# Design review: a minibinder against UPF0250 protein CMK43_07950

Target, UPF0250 protein CMK43_07950 from Cellvibrionales: MRETPPLLEFPCSYPIKILGEKNPDLREQIVSVIKKHSSTFDDQLTKIRQSRKGRWQSITIVLHATGEHQIKAIYDDLSHNPLVRMVL

Starting minibinder, 75 residues: MADKARRLLEAIARGDEESDEFEALVDAFTGLSADEVNRLAADALERSAELRQLFRDAYGPEAERLIRQWIAIMR

Co-folded model of the target and the binder:
């Protein structure tokens, strides 16, 4: 018998990947959003990958997530940023 | 657009974010908001067990919980 996989238990480490335009301001804007919603964000875990000749970068941050509402608020803020194409 | 969302997610699962193919897939969503792209991606993950398995293969069993949580948020 197959059950729906359980949702996350909080608190937990929650990776968020942001696909956005290659723009030097984007990382700072993401960090600002994360810090608005989290007092424990460790930016040293942030990883950035850039397309070779492209206009896109992939930024992965690790959130110390405390609940679903926190994550949703972060996604909403990031998704309204005009430099952001996708948040995973 | 659903096919392109699936292929974008496949590239992410493969760690192929620096390639020209990845850039072309991201470019295909020009004109859509991030919310619209996120919903297309959530639909693709929800509809395709093969795609979810690819993420599980790439990132381990915890990926399934992360995916389910993400889909729940995007609804």
């Amino acid at each position: 018998m197959r059950e729906t996989p359980p949702l996350l238990e909080f608190p937990c480490s929650y990776p968020i990947k942001i696909l956005g335009e290659k723009n030097p301001d984007l990382r700072e804007q993401i960090v600002s959003v994360i810090k608005k919603h989290s007092s424990t964000f460790d930016d040293q875990l942030t990883k950035i990958r850039q397309s070779r000749k492209g206009r896109w970068q992939s930024i992965t941050i690790v959130l110390h997530a405390t609940g679903e509402h926190q994550i949703k608020a972060i996604y909403d803020d990031l998704s309204h940023n005009p430099l952001v194409r996708m948040v995973l | 657009m659903a096919d392109k969302a699936r292929r974008l997610l496949e590239a992410i699962a493969r760690g192929d974010e620096e390639s020209d193919e990845f850039e072309a897939l991201v470019d295909a969503f020009t004109g859509l908001s991030a919310d619209e792209v996120n919903r297309l991606a959530a639909d693709a993950l929800e509809r395709s067990a093969e795609l979810r398995q690819l993420f599980r293969d790439a990132y381990g069993p915890e990926a399934e919980r992360l995916i389910r949580q993400w889909i729940a948020i995007m609804r």

The site spanned the target's strands, a neighbouring helix and its N-terminal loop. Binder helices 1 and 2 and the loop between them covered a surface that included the target's Lys17, Leu19, Arg49 and Trp56. Helix 3 met target residues Ser79 and Val84 to Val87, while helix 5 ran from the target's Pro5 and Leu8 to its helix around Tyr75.

All structures and changes in binding described here were computed predictions, not laboratory measurements. Each round applied one or two substitutions to the baseline, the best design up to that point.

## Helix 2 and the loop before it

Round 1 tried E23D in helix 2, and the model judged the design more likely to bind. Glu23 had rested against the target's Trp56 and hydrogen-bonded to the backbone of its Arg55. Asp23 kept both contacts, added a bond to the Trp56 backbone and touched target Gly54. The shorter side chain probably placed its carboxylate better against this stretch of backbone. E23D entered the baseline.

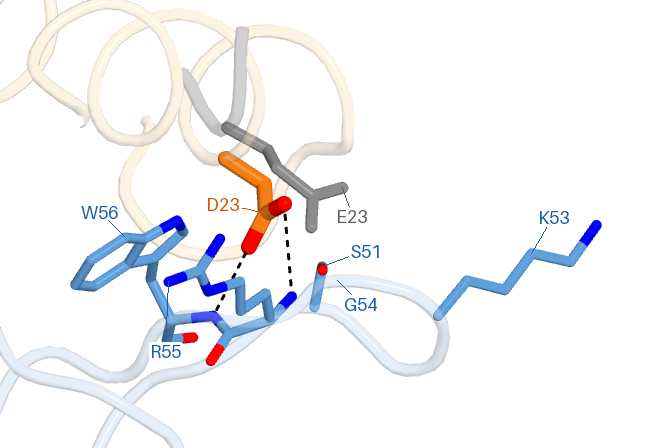
E23D beside target Gly54, Arg55 and Trp56, with the old side chain in gray, the new one in orange and target residues in blue. Only one of the repeated predictions is pictured each time, with dashes for its possible hydrogen bonds; the description keeps to bonds found in a majority of the models.

Round 2 paired E18W in the loop with A41G in helix 3, which made binding less likely by the model. Trp18 still lay against target Arg49 but could not form glutamate's salt bridge, and binder Glu17 lost several contacts. Position 41 only grazed target Met86 with either residue. The lost charge or glycine's tendency to loosen a helix could have been responsible.

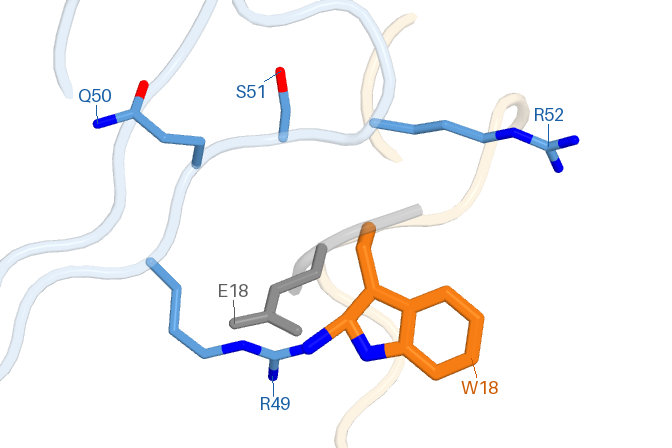
E18W with target Arg49, Gln50, Ser51 and Arg52.

The loop substitution S19N, in round 3, also lowered the predicted likelihood of binding. Ser19 had merely brushed target Ser51, and Asn19 did the same with target Arg52, so direct contacts explained little. Binder Glu17 lost its packing against the target's Lys17 and Arg49 and its hydrogen bond to Ser58, suggesting a shift in the loop.

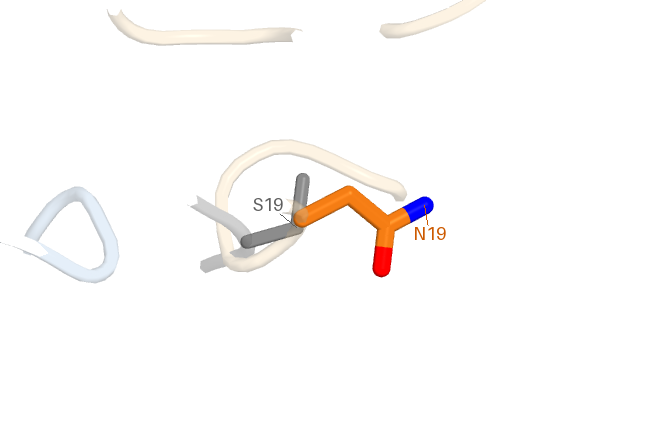
S19N, with no target residue near enough to be drawn.

Round 4 combined E17P in the loop with W70F in helix 5, and the model found binding about as likely as before. Pro17 gave up salt bridges to the target's Lys17 and Arg49 and the bond to its Ser58, but gained a backbone hydrogen bond with target Arg52. Phe70 stayed against the target's Tyr75 and Leu88 without tryptophan's bond to the Val87 backbone. The contacts did not explain why these losses cost so little, and the baseline was kept.

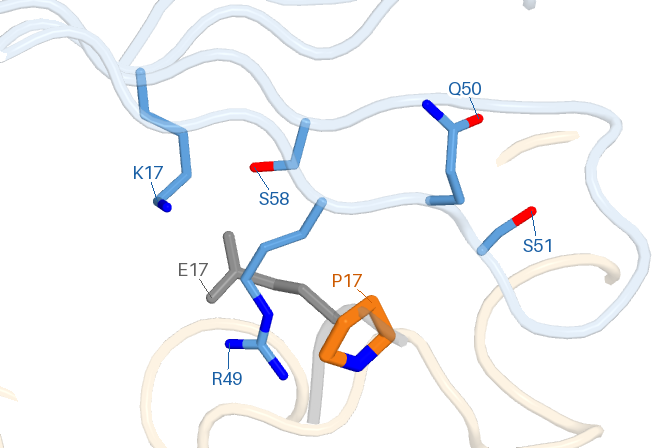
E17P among target Lys17, Arg49 and Ser58.

With E17F in the loop and Q69V in helix 5, the round 5 design was less likely to bind, by the model. Like proline, Phe17 traded glutamate's polar contacts for a backbone bond with target Arg52. Val69 remained on the target's Leu7 and Leu8 and also reached its Tyr14. Since round 4 had tolerated the loss of Glu17, phenylalanine's bulk or valine's poor fit to a helix seemed likelier causes than charge alone.

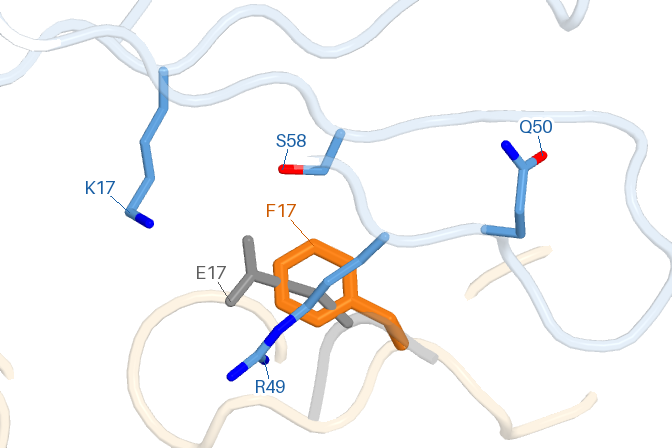
E17F with target Lys17, Arg49, Gln50 and Ser58.

## Helix 5 and the target's N-terminal loop

Round 6 placed L66Y and A72R in helix 5 and raised the modelled likelihood of binding. Tyr66 kept leucine's contacts with the target's Leu8, Tyr14 and Pro15 and added a hydrogen bond to the backbone of its Ser13. Ala72 had hardly reached the target, whereas the long, positive Arg72 formed a salt bridge with target Glu68. Either new polar contact may have helped, and both substitutions were carried forward.

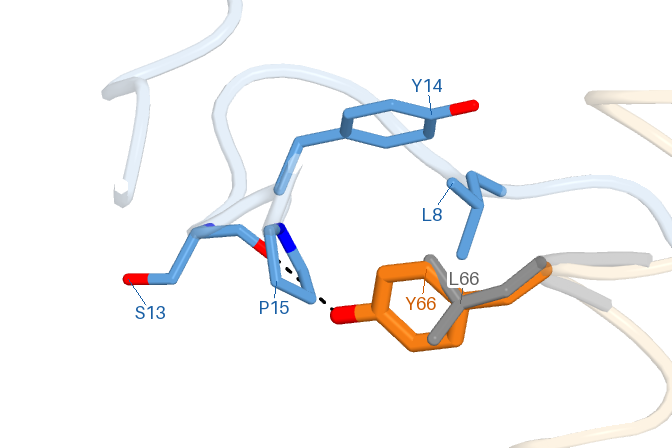
L66Y against target Leu8, Ser13, Tyr14 and Pro15.

In round 7, R68V left the predicted chance of binding essentially unchanged. Arg68 had only skirted the target's N-terminal loop, while Val68 settled against Pro5 and Leu7 there. Binder Arg65, however, lost its hydrogen bond to the backbone of that leucine, perhaps offsetting the added nonpolar contact. Arg68 stayed.

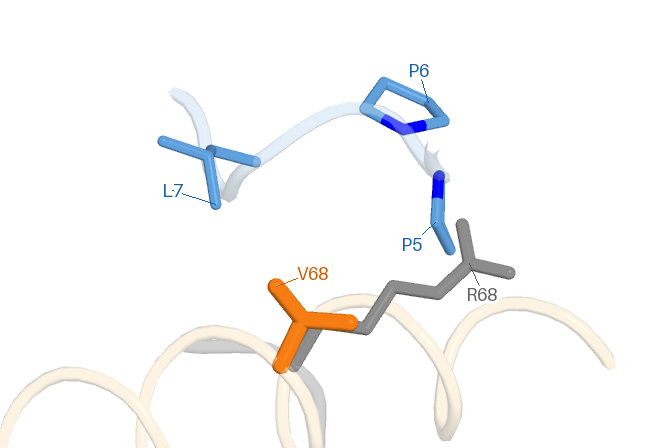
R68V next to target Pro5, Pro6 and Leu7.

D20E in helix 2 and R65Y in helix 5 made the round 8 design neither more nor less likely to bind, by the model. Position 20 remained at the fringe of the site. Tyr65 lay against the target's Pro6 and Leu8, as arginine had, but lost the packing and backbone bond with its Leu7. That bond appeared dispensable, and neither substitution was adopted.

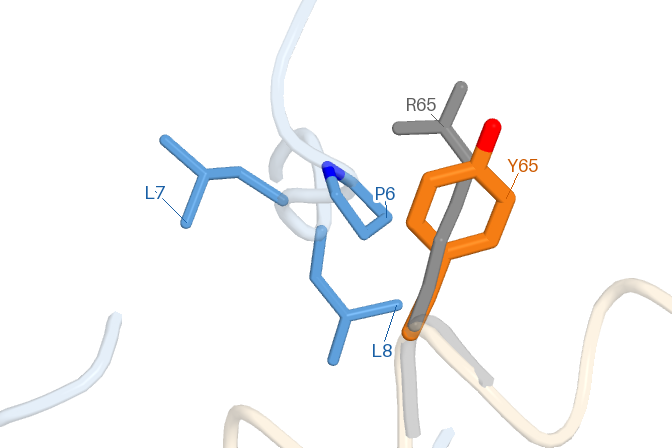
R65Y alongside target Pro6, Leu7 and Leu8.

## The surfaces around target Trp56, Tyr75 and Tyr14

Round 9 put D27S and F29I into helix 2, and the model rated binding less likely. Ser27 preserved a hydrogen bond to target Trp56 but lost aspartate's salt bridge to target Arg55. Phe29 had leaned on target Arg85, whereas Ile29 found no lasting partner, and binder Ala34 and Val37 also came away from that arginine. Acids and flat aromatic rings both suit arginine, so either loss could have mattered.

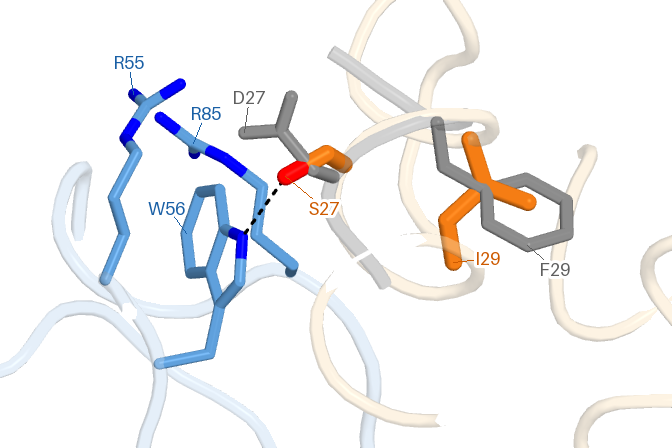
D27S and F29I with target Arg55, Trp56 and Arg85.

W70Y in helix 5, tried alone in round 10, gave a design the model considered more likely to bind. Tyr70 retained tryptophan's contacts with the target's Tyr75 and Leu88 and its hydrogen bond to the backbone of target Val87, and now packed against that valine too. A smaller ring that could still form a hydrogen bond apparently fitted this spot better. W70Y joined the baseline.

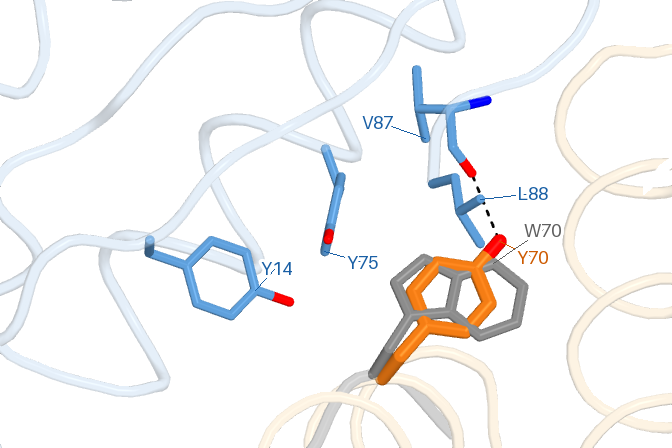
W70Y among target Tyr14, Tyr75, Val87 and Leu88.

Round 11 tested Y66R, with no real change in the predicted likelihood of binding. Arg66 lost the bond to the target's Ser13 backbone but still covered its Leu8, Tyr14 and Pro15, presumably using the long nonpolar part of the side chain. This suggested that the bond gained in round 6 was not essential. Tyr66 was retained.

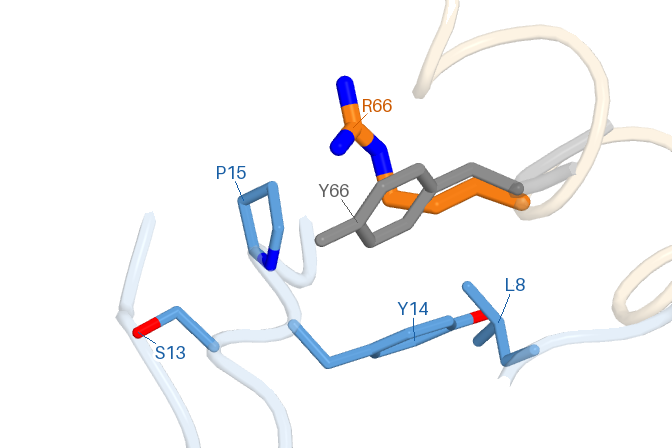
Y66R against target Leu8, Ser13, Tyr14 and Pro15.

Modelled binding was about equally likely after V26I in helix 2 and E64D in helix 5, in round 12. The larger Ile26 added target Leu19 to valine's partners, Trp56 and Arg85, and Asp64 came closer to target Pro5. Meanwhile, binder Arg72 and Ile73 lost packing against target Glu68. The gains and losses may have cancelled, and the baseline stood.

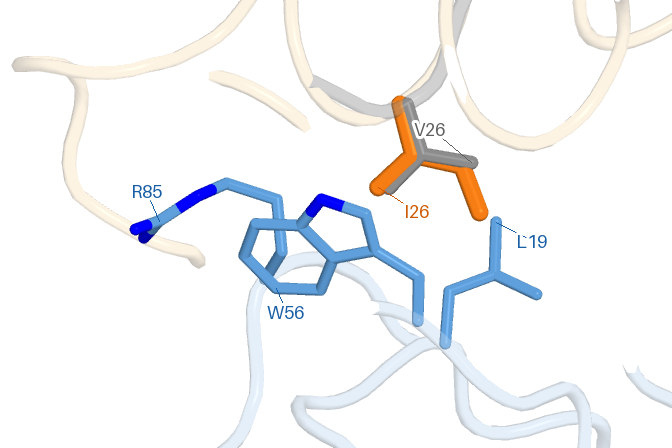
V26I with target Leu19, Trp56 and Arg85.

Round 13 made the substitution I73L, and the model's estimate of binding held steady. Leu73 kept the target's Ile71 and Tyr75 as partners but no longer touched its Glu68 or Lys72. The hydrophobic pair therefore seemed to be the more important part of this helix-to-helix contact. Ile73 remained.

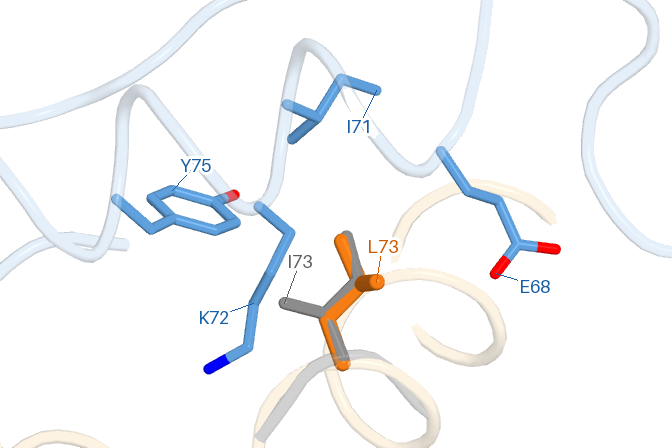
I73L facing target Glu68, Ile71, Lys72 and Tyr75.

## The acidic loop and the middle of helix 5

Round 14 brought together E18Y in the loop and R68L in helix 5, leaving the design less likely to bind by the model. Tyr18 still touched the target's Arg49 and Gln50 but lacked the salt bridge. Leu68 rested on target Pro5, where arginine had bonded to the backbone. Since valine had been tolerated at 68, and round 2 had also put an aromatic at 18, losing Glu18 was the likelier cause, though it was never tested alone.

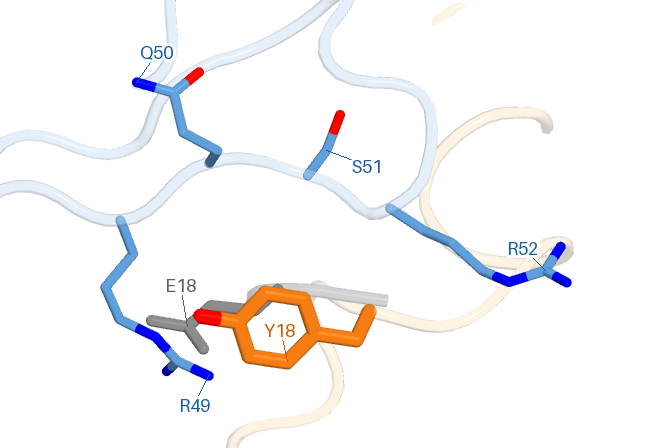
E18Y beside target Arg49, Gln50, Ser51 and Arg52.

By the model, Q69P made binding far less likely in round 15. Pro69 stayed in contact with target Leu8 but lost glutamine's hydrogen bond to target Glu68, and contacts changed as far away as binder Glu17 and Asp23. Proline cannot donate the backbone hydrogen bond that a helix needs, so distortion of helix 5 probably mattered more than the one lost bond to the target.

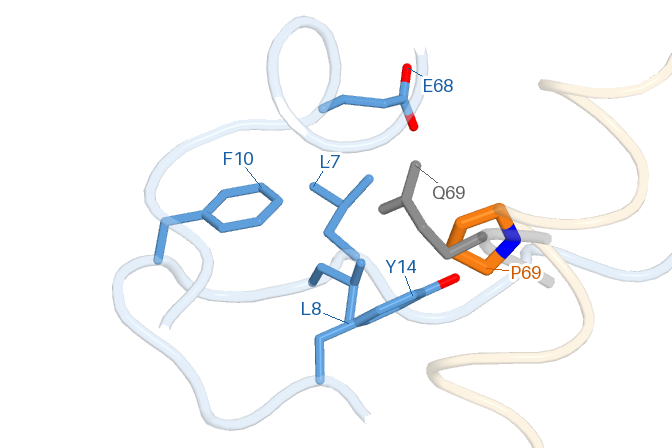
Q69P with target Leu7, Leu8, Phe10, Tyr14 and Glu68.

In round 16, E64M and the reversion Y70W reduced the predicted chance of binding. Glu64 had been only marginally in touch with target Pro5, and Met64 held no stable contact. Trp70 kept the backbone bond to target Val87 but lost tyrosine's packing against that residue. This agreed with round 10, although a contribution from Met64 could not be excluded.

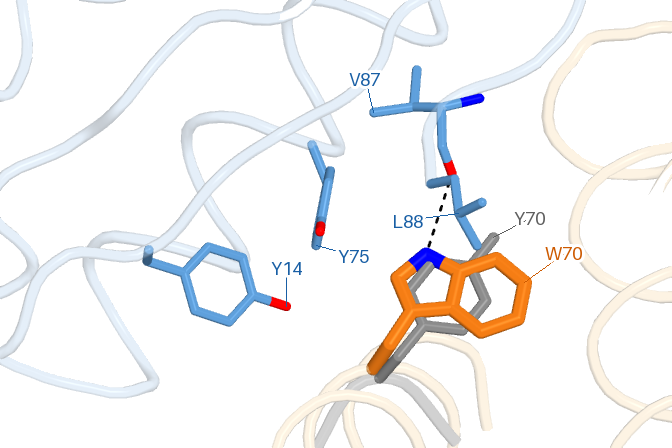
Y70W among target Tyr14, Tyr75, Val87 and Leu88.

## The strand surface at target Leu19 and Met86

Round 17 introduced F22A in helix 2, and the model found the result less likely to bind. Phe22 had covered target Leu19, whereas Ala22 had no consistent contact with the target. Removing the ring probably left a gap over this hydrophobic patch. Binder Glu17 also lost packing against the target's Lys17 and Ser58.

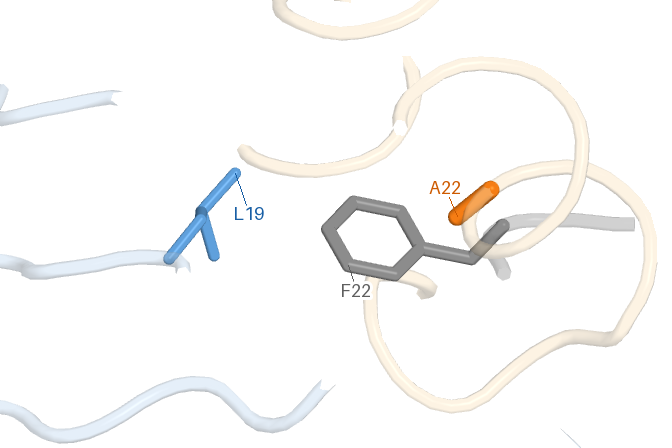
F22A beside target Leu19.

With A41F in helix 3, the round 18 design was far less likely to bind, according to the model. Ala41 had scarcely reached target Met86, and Phe41 pressed against it. Binder Leu8 switched from target Leu19 to Met86, and binder Glu17 again lost packing. The ring appeared too large for the space, gaining one contact while disturbing the surrounding fit.

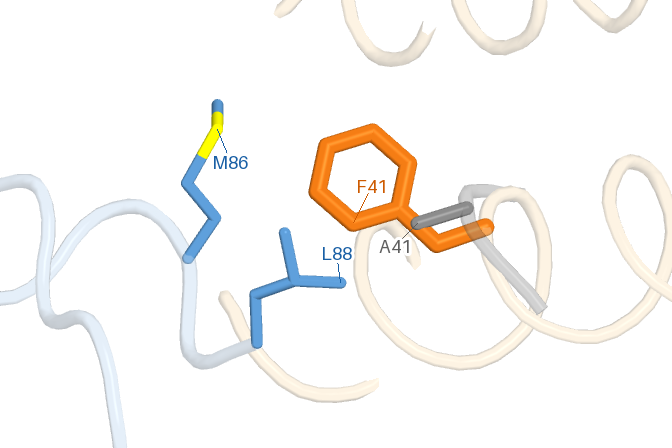
A41F with target Met86 and Leu88.

## The interface as a whole

The best design was the baseline from round 10, carrying E23D, L66Y, W70Y and A72R. By the model, it was far more likely to bind than the starting design, and its interface was predicted with confidence.

Final sequence: MADKARRLLEAIARGDEESDEFDALVDAFTGLSADEVNRLAADALERSAELRQLFRDAYGPEAERYIRQYIRIMR

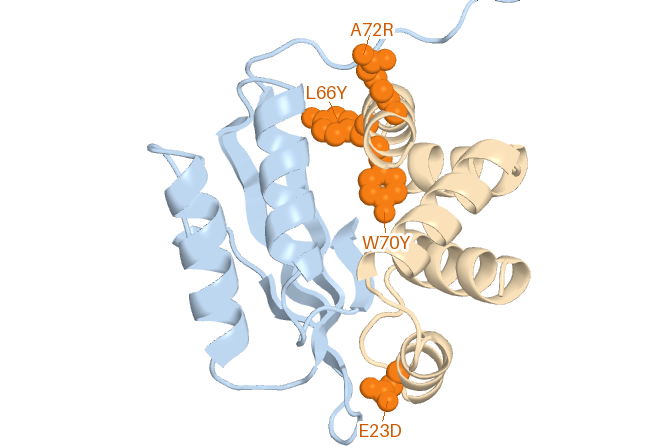
The final complex, with the target in pale blue, the binder in pale orange and side chains that differ from the start as orange spheres.

Near the target's Arg49 and Arg55, the predictions favored acidic binder residues. The clearest case was a short aspartate at 23 for bonding to the target backbone, while support for Glu18 and Asp27 came only from paired substitutions. On the hydrophobic surfaces they favored binder Phe22 over target Leu19, and tyrosine rather than tryptophan at 70, against the target's Tyr75, Val87 and Leu88. Binder Tyr66 and Arg72 helped as a pair, although arginine also served at 66, and either isoleucine or leucine suited 73.

Extra contact at the edge of the site, at binder positions 64 and 68, brought no predicted gain. The predictions argued most strongly against proline within helix 5 and a bulky side chain at 41, and also against trimming the binder's Phe22 to alanine or replacing its loop residue Ser19 with asparagine.